A binder for this tRNA methyltransferase from Bacillales faces a chemically mixed helical surface, where isoleucines and aromatic rings lie beside lysines, glutamate and glutamine. It has to cover the nonpolar groups while accommodating their polar neighbours. Binding has not been measured; every structure and outcome here is a computed prediction.

Target sequence: MKIFENIINHKVSTITTEELLKYAKQFQISINQTQAKQIANYLRGKQVNIFQDSERSKIIKEIAKIAGPDTAREVNKLFMQFTK

Starting binder: DEELEILFEEFEEVSEAVEKVEKNPEDASYEYLRMLAILLDFLEDDLERRIAANLRNDDDDEDVAELRRIIRNIRRQLRRIYYLLEQHRHHHQ

This is the structural model for those sequences.
Amino acid sequence: MKIFENIINHKVSTITTEELLKYAKQFQISINQTQAKQIANYLRGKQVNIFQDSERSKIIKEIAKIAGPDTAREVNKLFMQFTK
Amino acid sequence: DEELEILFEEFEEVSEAVEKVEKNPEDASYEYLRMLAILLDFLEDDLERRIAANLRNDDDDEDVAELRRIIRNIRRQLRRIYYLLEQHRHHHQ
Repeated sequence: MKIFENIINHKVSTITTEELLKYAKQFQISINQTQAKQIANYLRGKQVNIFQDSERSKIIKEIAKIAGPDTAREVNKLFMQFTK
Repeated sequence: DEELEILFEEFEEVSEAVEKVEKNPEDASYEYLRMLAILLDFLEDDLERRIAANLRNDDDDEDVAELRRIIRNIRRQLRRIYYLLEQHRHHHQ
């Protein structure tokens, strides 16, 4: 259970622009290359724990600034599936 | 290498979970199977990046061979999980 959280948090902390575009396509989340680069740059190196509500909320707010509220809602839905 | 040891440990834990599901597939929910598939996808990506880095350094063919063996195992387990997911989808409908 904690190991699974570590895998997800590690991916979020190390995600590249190309990986983010690939996963967005797989999950049918609308993100263009410029937005993906900005999001990946925001996430990389931060050691984020998406399983903490406050840290997750900060990420989702930043994604809304970069890619809009609809995309942020879709990403939040995905993150919430991992927290179950 | 610290990152590599973490990746191996993470793969061992996910692989163990997949093996348990295979023994008792009725006990695994659709959402749990989806999570295992996502975890394996993340690990495969991280390991492929590690292989690319090791090949650029021209460091250690044994390390690259070990990483490739693990990736093959991940791909095999992904096929097993996708098969179970498909059975769940038909049963769920």

The binder meets the target through its first two helices. Each round substitutes binder residues in the template, the best design so far, and is judged against it.

Round 1 puts aspartate in place of Phe42 and tryptophan in place of Asp45, and predicted engagement is greatly reduced. Phe42 lies against target Ile7, Ile8, Lys11 and Tyr23, while Asp45 pairs with target Lys22 and hydrogen-bonds to Tyr23. The variant has no reliable placement, and the two substitutions cannot be separated.

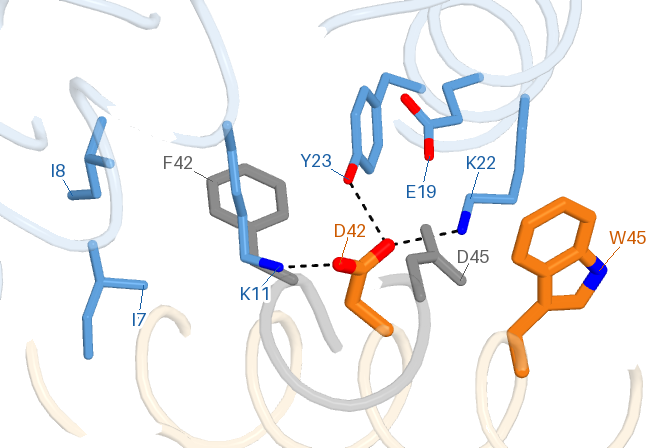
Asp42 and Trp45 near target Ile7, Ile8, Lys22 and Tyr23, with old side chains gray, new ones orange and target residues blue. Only one of the repeated predictions is pictured each time, with dashes for its possible hydrogen bonds; some don't hold up in repeat predictions, and the text doesn't count them.

For round 2, with aspartate in place of Glu31 and serine in place of Met35, predicted binding is lower. Ser35 gives up methionine's contact with target Phe4 and meets Gln81 and Phe82 instead, while Asp31 only grazes Gln81. Binder Leu43 and Arg49 also lose contacts, which may contribute.

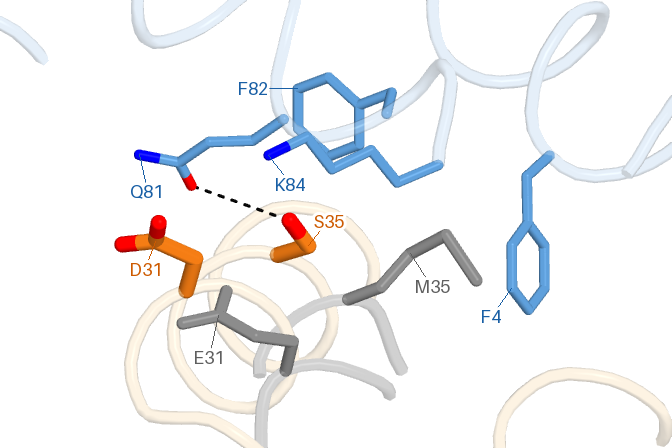
Ser35 and Asp31 near target Phe4, Gln81 and Phe82.

In round 3, tyrosine in place of Phe42 with asparagine in place of Asp46 sharply lowers modelled binding. No dependable complex emerges. The added hydroxyl may fit poorly among the target's isoleucines, or the lost salt bridge from Asp46 to target Lys11 may be responsible.

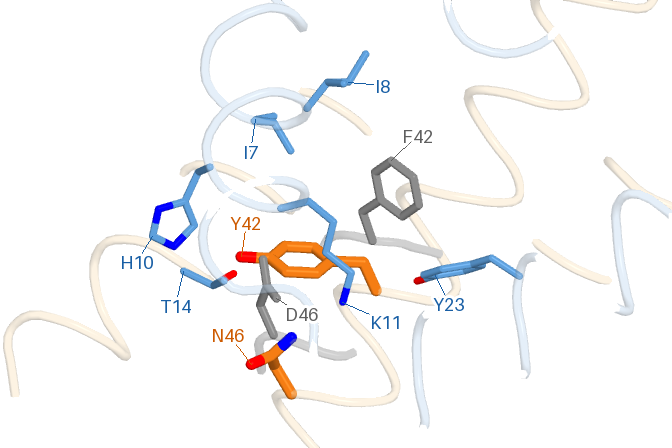
Tyr42 and Asn46 near target Ile7, Ile8 and Lys11.

Following lysine in place of Arg34 and glutamine in place of Arg49 in round 4, predicted binding is reduced. Position 34 brushes target Gln81 either way. Gln49 keeps only a hydrogen bond to target Glu19, where arginine forms a salt bridge and also bonds to Thr14, making this the likelier cause.

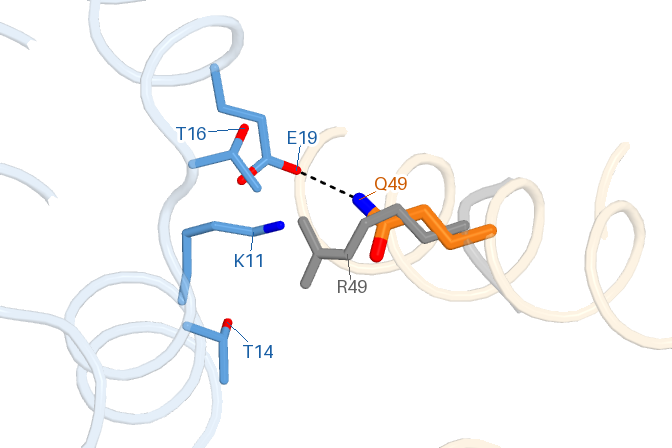
Gln49 near target Lys11, Thr14 and Glu19.

Swapping in lysine in place of Met35 in round 5 should leave a comparable binder, by prediction. Lysine retains target Phe4, reaches Phe82 and hydrogen-bonds to the Gln81 backbone. Its long aliphatic stem apparently stands in for methionine, but the template stays as it is.

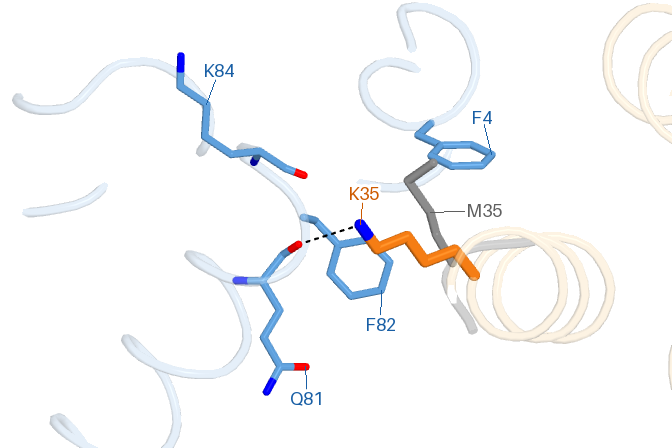
Lys35 near target Phe4, Gln81 and Phe82.

With glycine in place of Leu39 in round 6, computed engagement is comparable to the template's. This is surprising, since leucine covers target Phe4, Ile7 and Ile8, whereas glycine scarcely reaches Ile7. New contacts elsewhere, including binder Met35 with target Phe82, may compensate. Leu39 is kept.

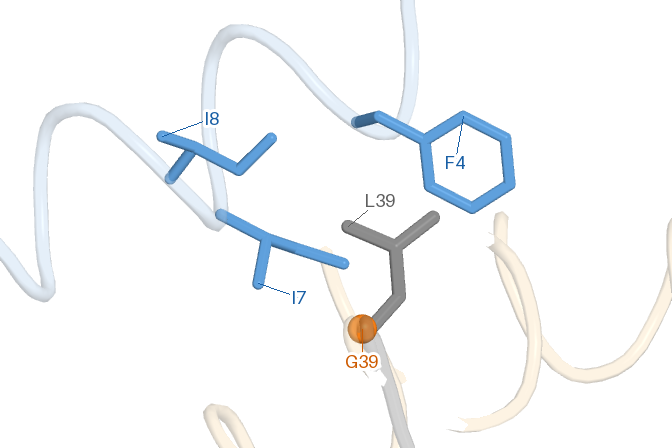
Gly39 near target Phe4, Ile7 and Ile8.

For round 7, with leucine in place of Glu10 and alanine in place of Leu36, predicted binding is far lower. In the template, Glu10 rests on target Ile3 and Ile7, and Leu36 on Phe4. The variant finds no convincing orientation, and either substitution could be responsible.

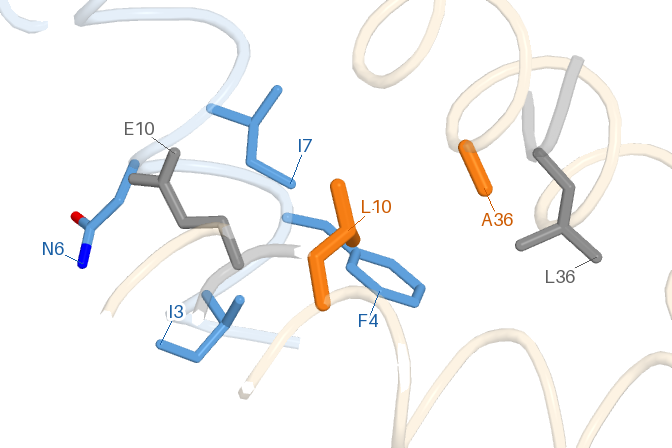
Leu10 and Ala36, overlaid on the template's pose, near target Ile3, Phe4 and Ile7.

In round 8, leucine in place of Glu10 with serine in place of Glu62 lowers expected binding. Position 62, on the third helix, makes no lasting target contact. Leu10 keeps target Ile7 but moves from Ile3 toward Asn6 and His10, and binder Val14 leaves target Phe4.

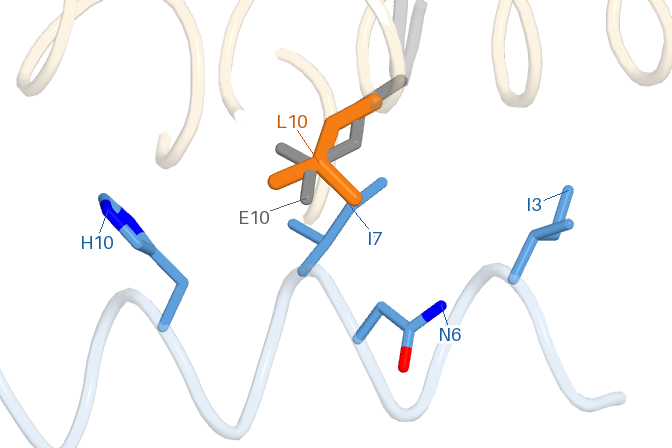
Leu10 near target Ile3, Asn6, Ile7 and His10.

Following valine in place of Phe42 in round 9, predicted binding is greatly reduced. Valine still touches target Ile7 and Lys11 but no longer spans to Ile8 and Tyr23. The large ring probably fills this space in a way that new polar contacts from binder Asp41 cannot replace.

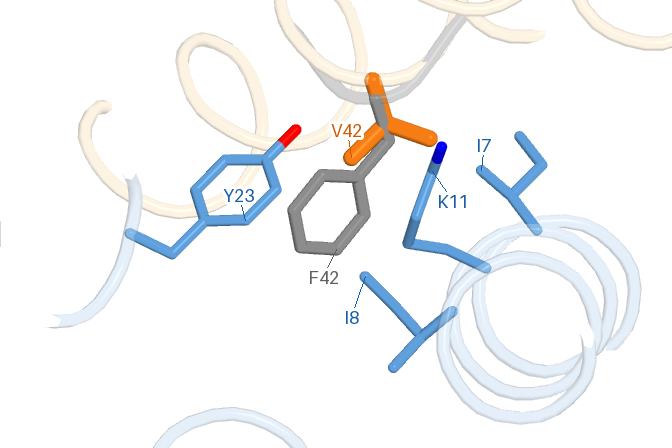
Val42 near target Ile7, Ile8, Lys11 and Tyr23.

Round 10 swaps in alanine in place of Leu36 alone, leaving a much weaker predicted binder with no credible pose. This suffices to account for round 7. Leucine may matter by covering target Phe4, by supporting the binder's own helices, or both.

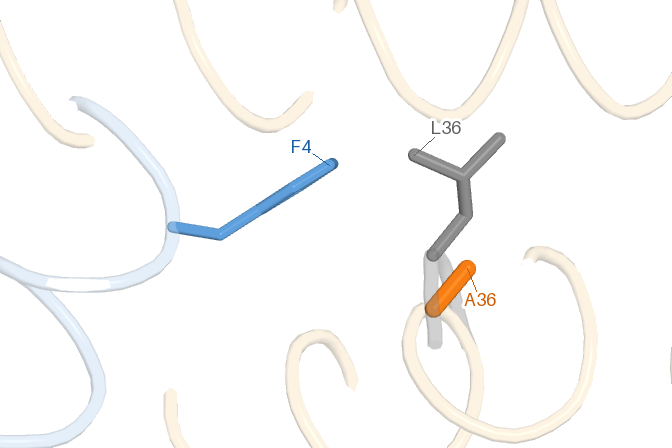
Ala36 near target Phe4.

With leucine in place of Glu10 alone in round 11, modelled engagement is reduced. The shift from target Ile3 toward Asn6 and His10 recurs, and binder Phe42 loses target Ile8. Glutamate perhaps suits this rim position by laying its stem on the isoleucines while its charge stays solvated.

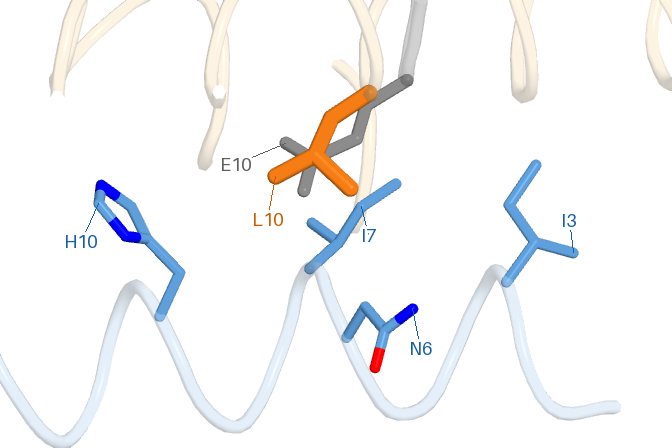
Leu10 near target Ile3, Asn6, Ile7 and His10.

For round 12, with arginine in place of Leu36 and tyrosine in place of Asp41, predicted binding is far lower, and the pose is uncertain. Charge replaces the leucine on target Phe4, and a bulky ring replaces a residue that skims Tyr23 and Gln26. Round 10 casts suspicion on position 36 without clearing Tyr41.

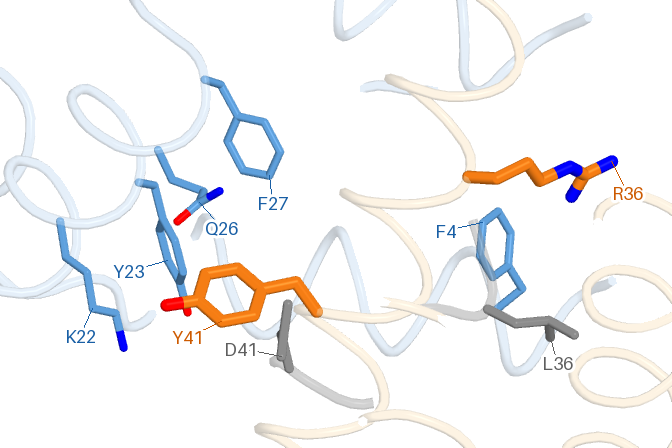
Arg36 and Tyr41 near target Phe4, Tyr23 and Gln26.

In round 13, valine in place of Asp45 lowers predicted binding. Valine touches target Glu19 and removes a close pairing of like charges, but forfeits the Lys22 salt bridge and Tyr23 hydrogen bond. Binder Asp41 takes up both, apparently without making good the loss.

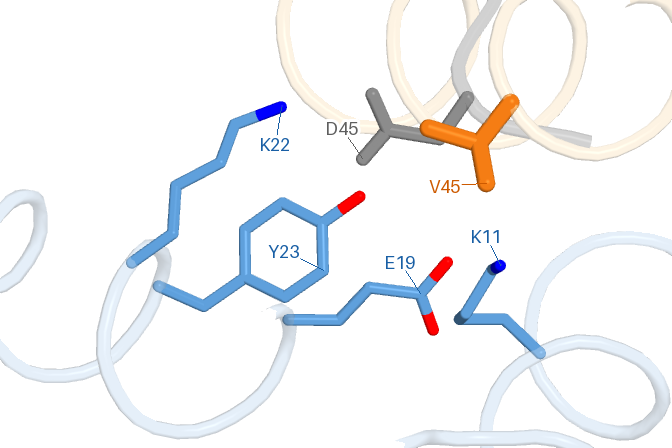
Val45 near target Glu19, Lys22 and Tyr23.

Following glutamine in place of Arg34 and glutamate in place of Asp41 in round 14, predicted binding is enhanced. Both positions previously only graze the target; now Gln34 hydrogen-bonds to its Gln81 and the longer Glu41 rests against its Tyr23. The salt bridge to target Lys11 passes from binder Asp46 to Asp45. Neither substitution can be credited alone, and both enter the template.

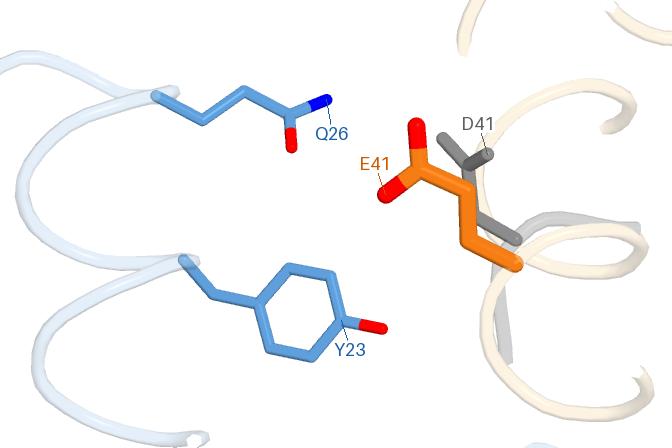
Glu41 near target Tyr23 and Gln26.

Swapping in lysine in place of Met35 and leucine in place of Ile38 in round 15 gives a stronger predicted binder. Position 35 turns from target Phe4 to Phe82, and Leu38 adds Tyr23 to the Phe27 and Phe82 contacts of isoleucine. Leucine's shape may fit these rings better, although it is untested alone and lysine's neutral showing in round 5 belongs to an earlier template. Both are carried forward.

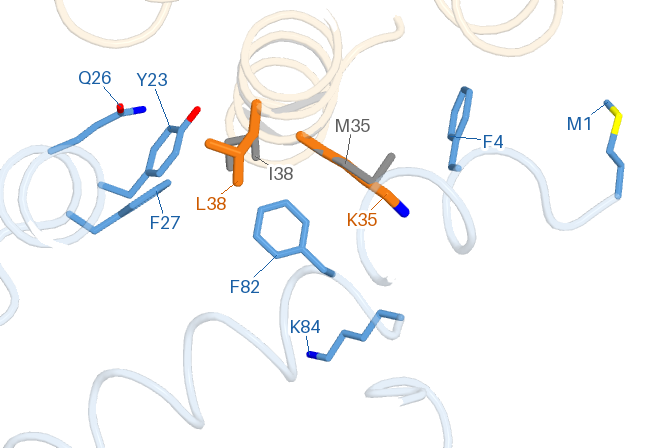
Leu38 and Lys35 near target Phe4, Tyr23, Phe27 and Phe82.

With alanine in place of Glu31 and phenylalanine in place of Tyr32 in round 16, computed engagement is comparable. Position 31 largely withdraws from target Gln81, and position 32 loses its faint touch on Phe4. Both contacts seem dispensable, and the template is unchanged.

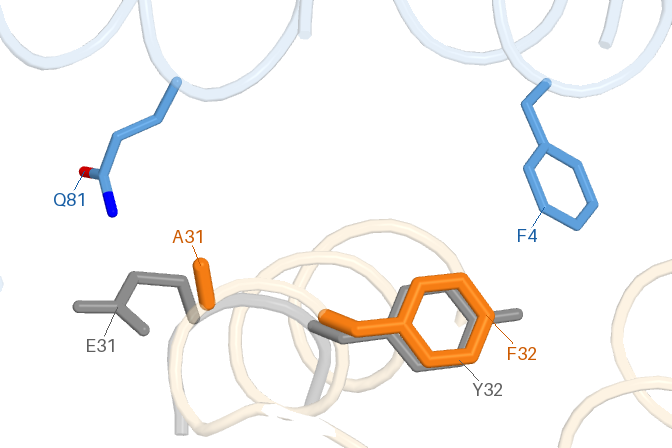
Ala31 and Phe32 near target Phe4 and Gln81.

For round 17, with leucine in place of Glu31, predicted binding is higher. Leucine keeps target Gln81 and extends to Phe82, while binder Gln34 trades its Gln81 hydrogen bond for contact with the same ring. Fuller nonpolar coverage of Phe82 is the likely benefit, and Leu31 joins the template.

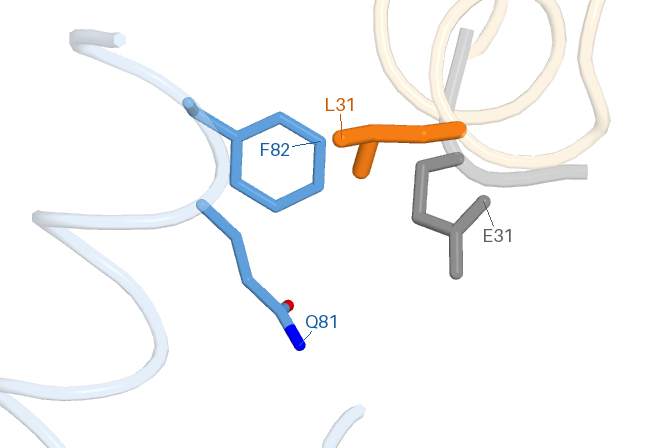
Leu31 near target Gln81 and Phe82.

In round 18, glutamate in place of Tyr32 with tyrosine in place of Arg69 keeps predicted binding about steady. Neither new residue holds a target contact, and neither is adopted. Binder Leu36 also leaves target Phe4 at no evident cost, so that contact alone may not explain its importance.

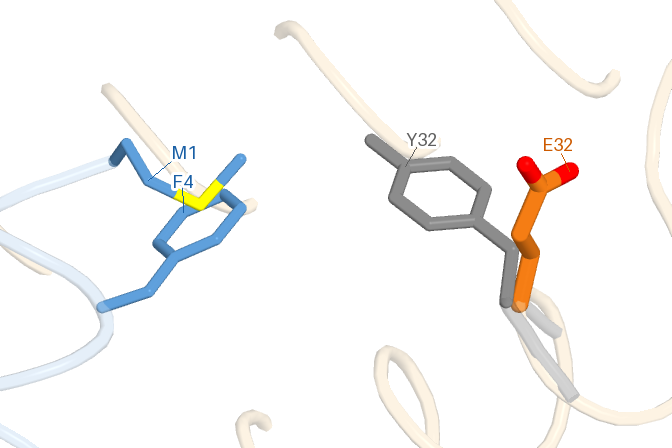
Glu32 near target Met1 and Phe4.

The best design is the round 17 template, carrying Leu31, Gln34, Lys35, Leu38 and Glu41. Its modelled interface is confident, and it is predicted to bind far better than the starting design.

Final binder: DEELEILFEEFEEVSEAVEKVEKNPEDASYLYLQKLALLLEFLEDDLERRIAANLRNDDDDEDVAELRRIIRNIRRQLRRIYYLLEQHRHHHQ

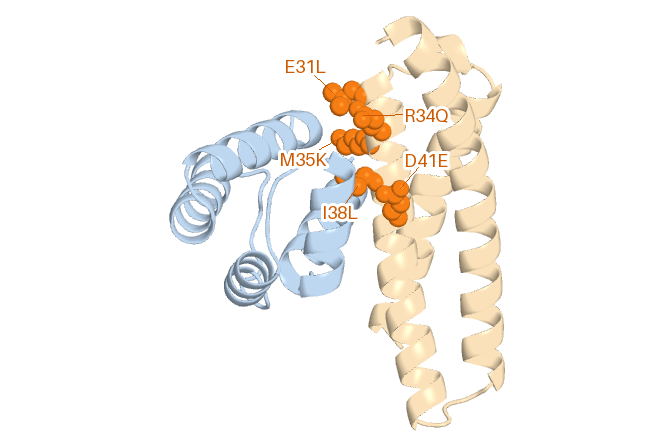
The final complex, with the target pale blue, the binder pale orange and side chains that differ from the start as orange spheres.

On this target, the predictions favor a nonpolar centre on the binder's second helix: phenylalanine at 42 across target Ile7, Ile8, Lys11 and Tyr23, and leucine at 36 beside Phe4. They also favor covering the target's Phe82 end, with leucine at 31 and, as introduced in pairs, Lys35 with Leu38 and Gln34 with Glu41. At the polar edge, they prefer aspartate at 45 facing target Lys11, Lys22 and Tyr23 and, less certainly, arginine at 49 facing Glu19. Binder positions 32 and 39 appear tolerant. The substitutions to avoid are those that shrink the side chain at 36 or 42, or that put a nonpolar residue in place of the binder's Glu10 or Asp45.